Engineer: A tyrosine on a strand, flanked by lysines and arginines, marks this site on a winged helix-turn-helix transcriptional regulator from Campylobacterales. The binder is an antibody Fv, numbered sequentially along each chain.

Target: MSEKLIRSCCEKGSVLDEVLASLPSYEQVNELAMILQALSDPTRLKIVLALQRYEMCVGEIANMLKASPSNTSHQLKILRMAKIVTYKKEAQMYFYRLASQKVKTLISDLIRMNNGK

Starting Fv: VH: QVQLVQSGAEVKKPGSSVKVSCKASGGDISDLALSWVRQAPGQGLEWMGGIDFIRGTKNYAQKFQGRVTITADESTSTAYMELSSLRSEDTAVYYCARQEIWYDDDDEPKGMELSIWGQGTTVTVSS VL: QSALTQPASVSASPGQSITISCTGTSSDIGDDHDVSWYQQHPGKAPKLLIFDVNKRSSGVSHRFSGSKSGNTASLTISGLQAEDEADYYCSSYSPSSPVVFGTGTKVTVL

A model of the two together, with the target as the first chain:
Amino acid sequence: MSEKLIRSCCEKGSVLDEVLASLPSYEQVNELAMILQALSDPTRLKIVLALQRYEMCVGEIANMLKASPSNTSHQLKILRMAKIVTYKKEAQMYFYRLASQKVKTLISDLIRMNNGK
Amino acid sequence: QVQLVQSGAEVKKPGSSVKVSCKASGGDISDLALSWVRQAPGQGLEWMGGIDFIRGTKNYAQKFQGRVTITADESTSTAYMELSSLRSEDTAVYYCARQEIWYDDDDEPKGMELSIWGQGTTVTVSS
Amino acid sequence: QSALTQPASVSASPGQSITISCTGTSSDIGDDHDVSWYQQHPGKAPKLLIFDVNKRSSGVSHRFSGSKSGNTASLTISGLQAEDEADYYCSSYSPSSPVVFGTGTKVTVL
């Protein structure tokens, strides 16, 4: 049997079959893409990195970003819609934190990846 | 810093009711959410129910549904927990505690912890 | 209402580390559940130690740490000291379930 006639990417039982069996659903891929889109902005990523260590109110986040409260609330809305942050209301202030342990782990991994460059 | 100060110890007979108070000081109860938790002698902690004044909602543990009533008087910054049809096994220390509730974009609760606790109220049910 | 399973007691010598487990079903302490830990000295009210699985409450020593893997949460106390002798309770919370406490663990410092 000639090895030149055997193409691994085109053979029955190839890596293609294994990939197709292991891929997440279209919906799962889209959800992941939405999370990545929310995190792809430097401003929103700065917010998320700060929230890794701290719970912060909108005013504190706005001061950190040197941005208006209105613009800051918009950025936080995008993060909330992507399920990256949760909030609590205390008196007339809104406080934010990362939504889950899975999100915290993701952000920690991104930090480690950047530091290892 | 908010403090939670509870009413004093009570001795009750079986079949009666008890009403325990929890007064918020250093803050306004209308800005809080509170839980009630009890602990029988030598036993663990047991959540009874809670009230969120900010959202105007109440919830009760299924075990206590129908016997427990949580109310408040905002003018005095005082919450109340009333437990009816008392039995000897209701002998416990009853705590109020501040709930910290965290919400997603759909305003659904996602996280909760009990950050500040009252000193506890001992209720003894005996004949 | 279900309780989360903790060891009834744990003991160690000063300076050692201990870990307290808190285990339940996925419906009691699964991926969507928030976890907190409370310390209670005899005759005192509980005090929040750990919230959001692994965040320390204000004023809590860095010797206390929390984690969660699968349906098990853990509290680790490093550098054990005499004042750590107390009862420890985990709790879980999710949108679909009421607050559930663990059975409690008595820590004894030898």
């Amino acid at each position: 049997m000639s090895e030149k006639l055997i193409r691994s990417c085109c053979e029955k039982g190839s890596v293609l079959d294994e990939v197709l069996a292991s891929l997440p659903s279209y919906e799962q891929v889209n959800e992941l893409a939405m999370i990545l889109q929310a995190l792809s902005d430097p401003t929103r990523l700065k917010i998320v990195l700060a929230l890794q260590r701290y719970e912060m109110c909108v005013g504190e986040i706005a001061n950190m970003l040197k941005a208006s409260p209105s613009n800051t609330s918009h950025q936080l809305k995008i993060l909330r819609m992507a399920k990256i942050v949760t909030y609590k209301k205390e008196a007339q202030m809104y406080f934010y934190r990362l939504a889950s342990q899975k999100v915290k782990t993701l952000i920690s991994d991104l930090i480690r990846m950047n530091n290892g460059k | 810093q908010v403090q939670l100060v509870q009413s004093g110890a009570e001795v009750k007979k079986p079949g009666s009711s008890v009403k325990v108070s929890c007064k918020a000081s250093g803050g306004d109860i209308s800005d809080l959410a509170l839980s009630w938790v009890r602990q029988a002698p030598g036993q663990g902690l047991e959540w009874m129910g809670g009230i969120d004044f900010i959202r105007g909602t109440k919830n009760y543990a299924q075990k206590f549904q129908g016997r427990v009533t949580i109310t408040a008087d905002e003018s005095t910054s005082t919450a109340y927990m009333e437990l009816s049809s008392l039995r000897s096994e209701d002998t416990a220390v009853y705590y109020c505690a501040r709930q910290e509730i965290w919400y997603d974009d759909d305003d659904e609760p996602k996280g909760m912890e009990l950050s500040i606790w009252g000193q506890g109220t001992t209720v003894t049910v005996s004949s | 209402q279900s309780a989360l399973t903790q060891p009834a007691s744990v003991s160690a010598s000063p300076g050692q580390s201990i870990t307290i487990s808190c285990t339940g079903t996925s419906s009691d302490i699964g991926d969507d559940h928030d976890v907190s830990w409370y310390q209670q000295h005899p005759g005192k009210a509980p005090k929040l130690l750990i919230f959001d699985v692994n965040k320390r409450s204000s004023g809590v020593s860095h010797r206390f740490s929390g984690s969660k893997s699968g349906n098990t949460a853990s509290l680790t106390i490093s550098g054990l000291q005499a004042e750590d002798e107390a009862d420890y309770y985990c709790s879980s919370y999710s949108p679909s379930s009421p607050v559930v406490f663990g059975t409690g663990t008595k820590v004894t410092v030898l």

How do they meet?

Analyst: All structures and outcomes here are computed predictions, and real binding may differ. That tyrosine, target Tyr87, pairs backbones with VH Tyr103 in CDR-H3. Next door, VH Trp102 lies across the target's strands, while VL aspartates meet target Arg97, Lys102 and Lys104.

Engineer: What happens in VH with tryptophan in place of Asp31, glutamine in place of Glu100, leucine in place of Trp102 and glutamate in place of Asp105?

Analyst: The mutant ranks lower. In the parent sequence, VH Trp102 rests against target residues including Tyr87, Phe95 and Arg97, and VH Glu100 forms a salt bridge with target Lys88. Losing that ring and charge may cost, but the mutant cannot be placed reliably.

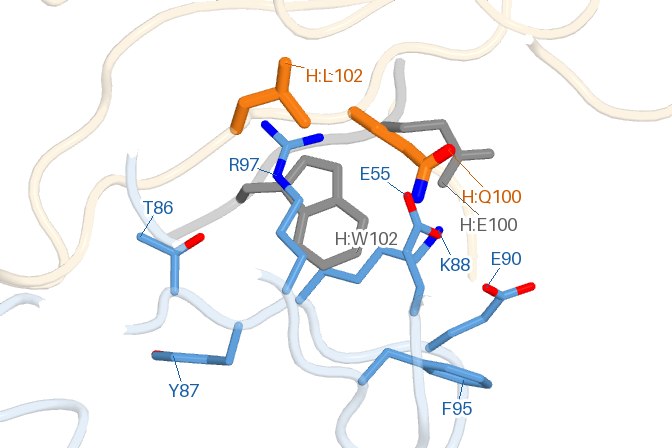
VH Leu102 and Gln100 are overlaid on the parent pose near target Tyr87, Lys88 and Phe95, with old side chains gray, new ones orange and target residues blue. Only one of the repeated predictions is pictured each time, with dashes for its possible hydrogen bonds; only those that persist from model to model count as bonds in the text.

Engineer: And leucine in place of VH Tyr103, with proline in place of VH Gly111?

Analyst: This is predicted to impair binding. The ring that sits against target Tyr87 goes, and proline may strain CDR-H3 where glycine grazes target Arg97. Without a dependable pose, both explanations are inferences.

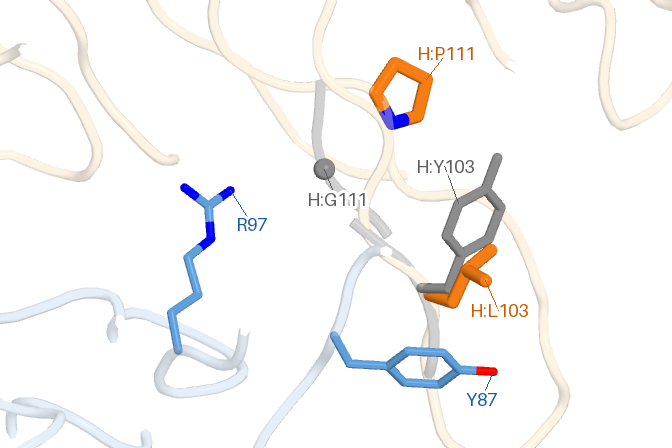
VH Leu103 and Pro111 appear with target Tyr87 and Arg97.

Engineer: What about glutamine in place of VH Trp102 and glutamate in place of VH Asp105?

Analyst: The pair is expected to hurt. Glutamine lacks tryptophan's broad face, and the longer glutamate may fit less well against target Lys77 and Arg80. The geometry is uncertain, and neither substitution is tested alone.

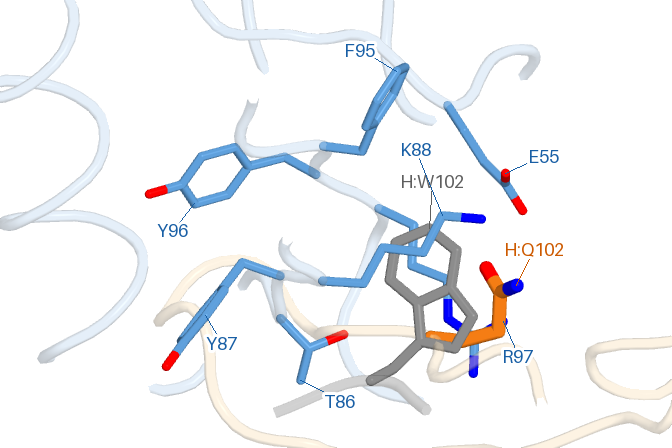
VH Gln102 is overlaid on the parent pose beside target Tyr87, Phe95 and Arg97.

Engineer: How about lysine in place of VH Ile101 and serine in place of VL Asp31?

Analyst: That mutant is inferior by the score. Its placement is unresolved, but serine gives up the charge that pairs with target Lys102, and the new lysine might be repelled by target Lys88.

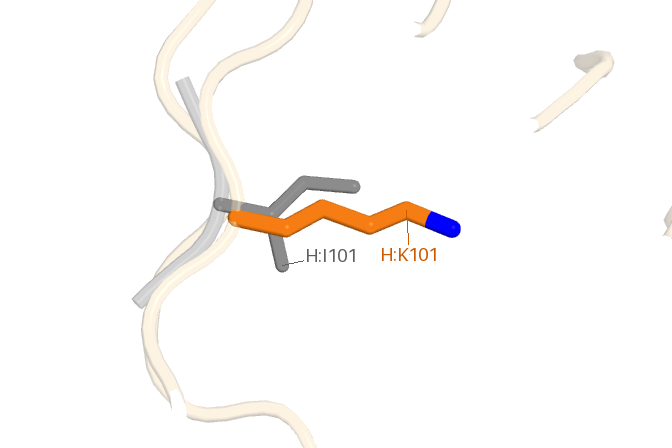
VH Lys101 is shown with no target residue close enough to draw.

Engineer: Suppose VH has phenylalanine in place of Arg55, tyrosine in place of Glu100, leucine in place of Ile101 and histidine in place of Tyr103?

Analyst: It ranks lower. Phenylalanine cannot reproduce arginine's hydrogen bond to target Tyr87, nor tyrosine the salt bridge to target Lys88. Those are plausible costs, though no trustworthy pose emerges.

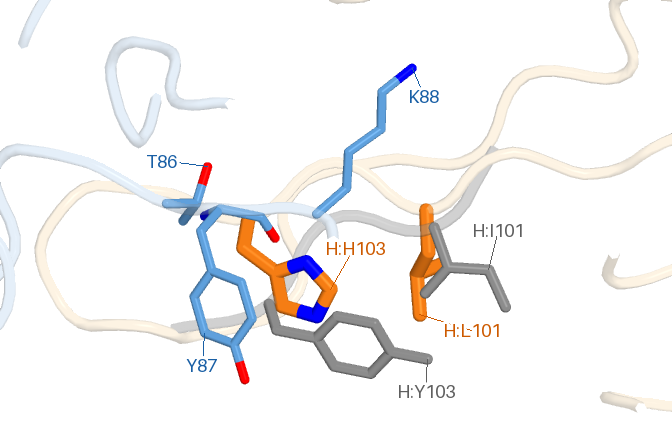
VH His103 and Leu101 are overlaid on the parent pose by target Thr86, Tyr87 and Lys88.

Engineer: What of leucine in place of VH Ile101 and, in VL, threonine in place of His33, arginine in place of Lys55 and proline in place of Ser57?

Analyst: This is predicted to improve binding and becomes the parent sequence. VL Arg55, in CDR-L2, remains near the like-charged target Lys104 but gains hydrogen bonds to the backbone of target Leu51, Gln52 and Arg53. Arginine's branched tip suits the exposed carbonyls of a helix end, which may explain the gain. The other substituted residues make little or no contact, though they could contribute indirectly. Meanwhile, VH Asp105 loses its bridge to target Lys77, and VH Asp107 its bond to target Tyr87.

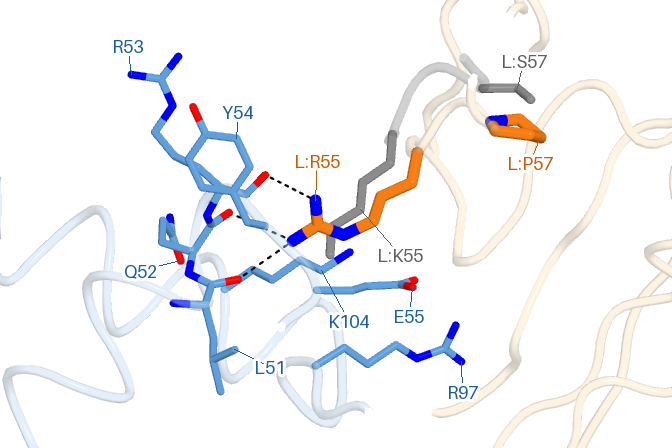
VL Arg55 and Pro57 appear with target Leu51, Gln52, Arg53 and Lys104.

Engineer: From there, what about threonine in place of VH Leu101, leucine in place of VH Tyr103, valine in place of VL Asp31 and glutamine in place of VL Asn54?

Analyst: Together they are expected to hurt. VH Leu103 keeps both backbone pairing and packing with target Tyr87, so those contacts need no ring. The cost may lie elsewhere: VL Val31 loses contact with target Lys102, and target Tyr87 loses its hydrogen bond to VH Arg55, although it regains one to VH Asp107.

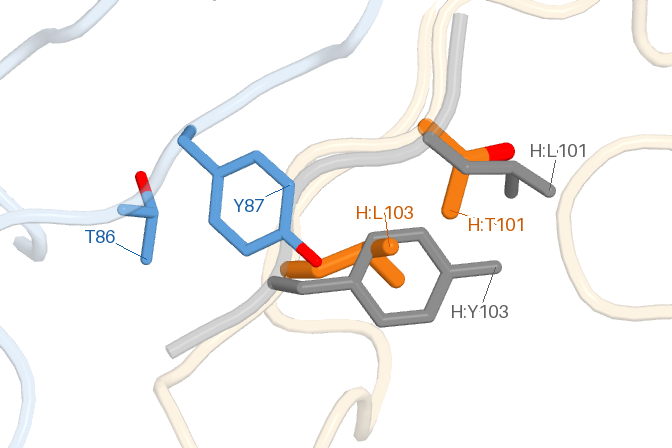
VH Leu103 and Thr101 are shown with target Thr86 and Tyr87.

Engineer: And in VH, aspartate in place of Glu100, isoleucine in place of Leu101, glutamine in place of Tyr103 and leucine in place of Lys110?

Analyst: The mutant ranks far lower. Aspartate may fall short of target Lys88, and packing against target Thr86 and Tyr87 may suffer, but the arrangement is too uncertain to tell.

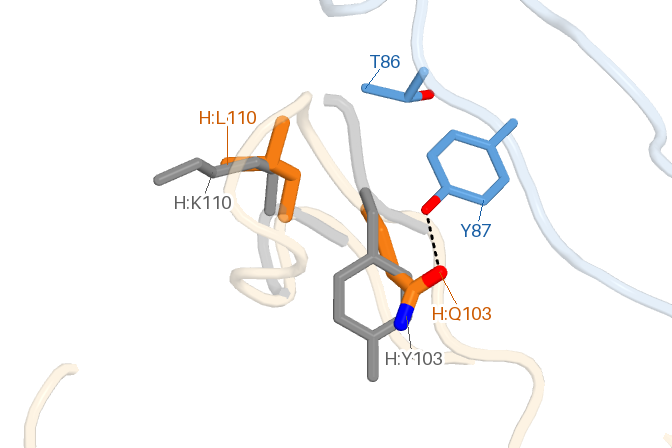
VH Gln103 and Leu110 appear with target Thr86 and Tyr87.

Engineer: What comes of alanine in place of VH Leu101 and asparagine in place of VL Asp52?

Analyst: They are predicted to impair binding severely. VL Asp52 forms salt bridges with target Arg97 and Lys104, and asparagine offers similar size without the charge. That is a likely cause, though the pose is unsettled and alanine could also alter CDR-H3.

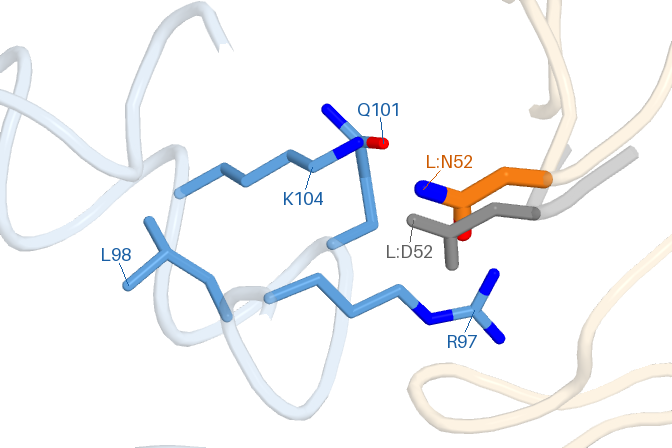
VL Asn52 is shown with target Arg97, Gln101 and Lys104.

Engineer: Consider serine in place of VH Arg98, phenylalanine in place of VH Lys110, leucine in place of VL Asp31 and phenylalanine in place of VL Asp34.

Analyst: By the score, it is far inferior. The acid that bridges from VL Asp34 to target Arg97 is gone, and hydrophobic groups probably suit this basic patch poorly. No reliable structure confirms that.

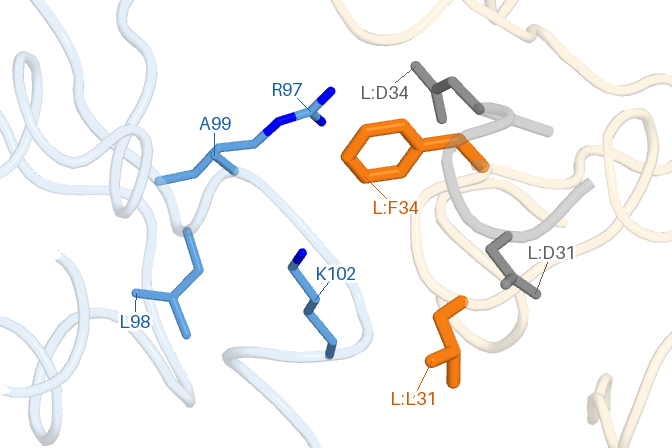
VL Leu31 and Phe34 appear with target Arg97 and Lys102.

Engineer: What about glycine in place of VL Pro98 and, in VH, histidine in place of Glu100, isoleucine in place of Pro109 and threonine in place of Lys110?

Analyst: This mutant ranks higher and becomes the parent sequence. VH His100 gives up the bridge to target Lys88 but hydrogen bonds to target Glu90, plausibly relieving repulsion between acids. VH Arg98 also bridges to that glutamate, and VH Asp31 and Ile54 settle against target Ala91 and Lys89, respectively. VH Thr110 keeps contact with target Thr86; the other new residues make no lasting contact. The losses include bridges from VH Asp104 to target Lys83 and VH Glu113 to target Arg97.

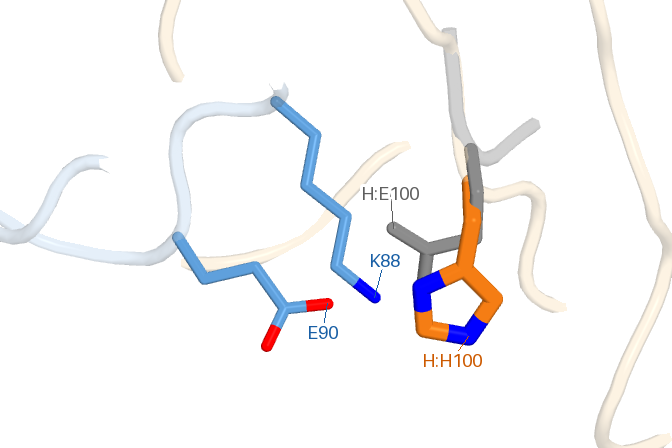
VH His100 is shown with target Lys88 and Glu90.

Engineer: And arginine in place of VH Asp105, with glycine in place of VL Arg55?

Analyst: That is expected to hurt badly. VH Arg105 reaches target Glu31, but forfeits bridges to target Lys77 and Arg80 and approaches the positive Lys83. VL Gly55 loses the bond to the backbone of target Arg53. Either substitution could account for the drop.

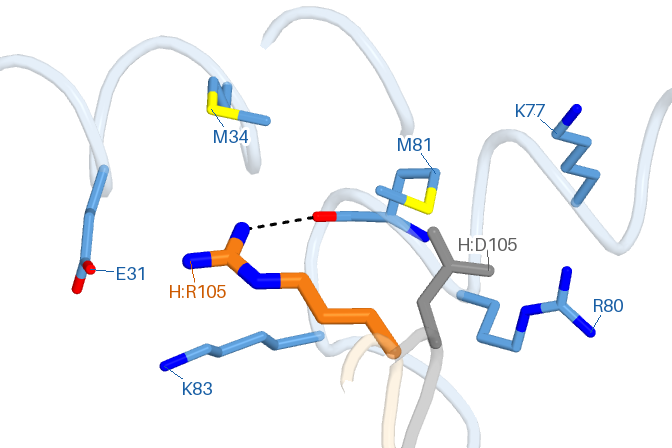
VH Arg105 appears with target Glu31, Lys77, Arg80 and Lys83.

Engineer: Suppose we have arginine in place of both VH Ile54 and VH His100, isoleucine in place of VL Asp52 and aspartate in place of VL Asn54?

Analyst: It ranks much lower. Isoleucine cannot bridge to target Arg97 and Lys104, and the arginines may be repelled by target Lys88 and Lys89. This reasoning rests on the parent's contacts, since the mutant's are unclear.

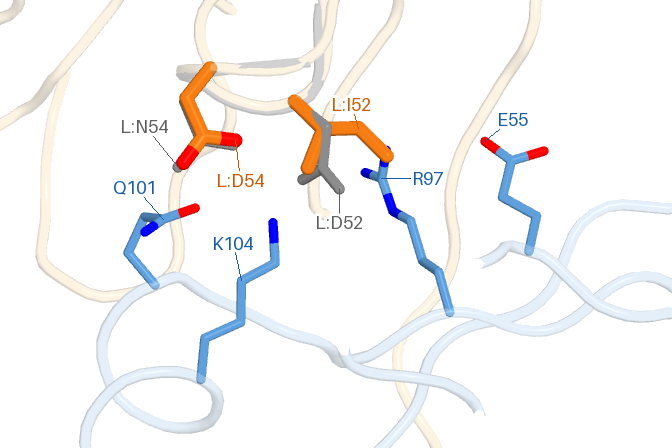
VL Ile52 and Asp54 are overlaid on the parent pose near target Arg97, Gln101 and Lys104.

Engineer: How about methionine in place of VH Gln99 and leucine in place of VL Ile29?

Analyst: The pair is expected to help, and both are kept. Neither position contacts the target steadily, before or after. VH His100 gains packing against target Lys88, while contacts with target Thr86 and Ser100 are lost, so the interface offers no clear explanation.

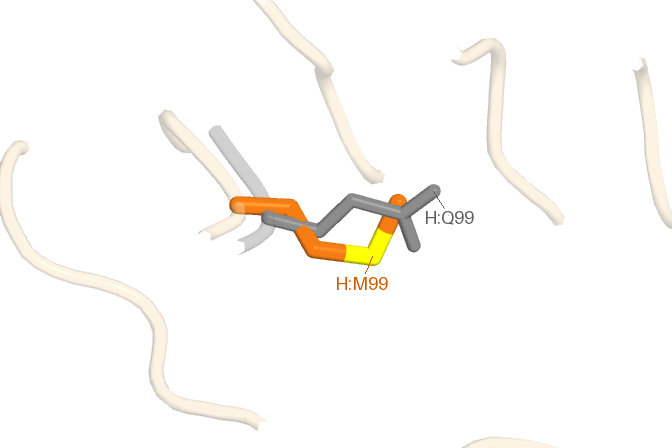
VH Met99 is shown with no target residue close enough to draw.

Engineer: Which design is best overall?

Analyst: That last mutant, which ranks far higher than the start, with a moderately confident predicted interface. It carries VH Met99, His100, Leu101, Ile109 and Thr110, and VL Leu29, Thr33, Arg55, Pro57 and Gly98.

Final Fv: VH: QVQLVQSGAEVKKPGSSVKVSCKASGGDISDLALSWVRQAPGQGLEWMGGIDFIRGTKNYAQKFQGRVTITADESTSTAYMELSSLRSEDTAVYYCARMHLWYDDDDEITGMELSIWGQGTTVTVSS VL: QSALTQPASVSASPGQSITISCTGTSSDLGDDTDVSWYQQHPGKAPKLLIFDVNRRPSGVSHRFSGSKSGNTASLTISGLQAEDEADYYCSSYSPSSGVVFGTGTKVTVL

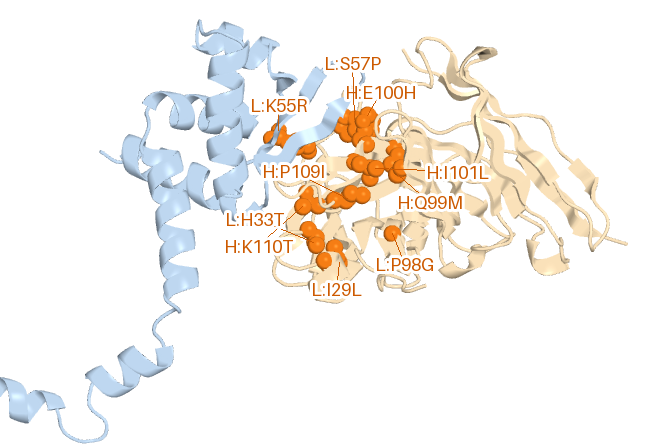
The final complex shows the target in pale blue and the binder in pale orange, with substituted side chains as orange spheres.

Engineer: What does this target want from a binder?

Analyst: The predictions favor a broad aromatic at VH 102 and backbone pairing from VH 103 to target Tyr87. They favor acids facing the basic patches: VH Asp105 at target Lys77 and Arg80, VL Asp34 and Asp52 at target Arg97, and VL Asp31 near target Lys102. Beside target Glu90, a hydrogen-bonding histidine at VH 100 seems preferable to an acid, and arginine at VL 55 suits the helix backbone.

Because substitutions come in groups, each preference is an inference. On that basis, avoid shrinking VH Trp102, neutralizing or reversing those aspartates, or removing the side chain at VL 55.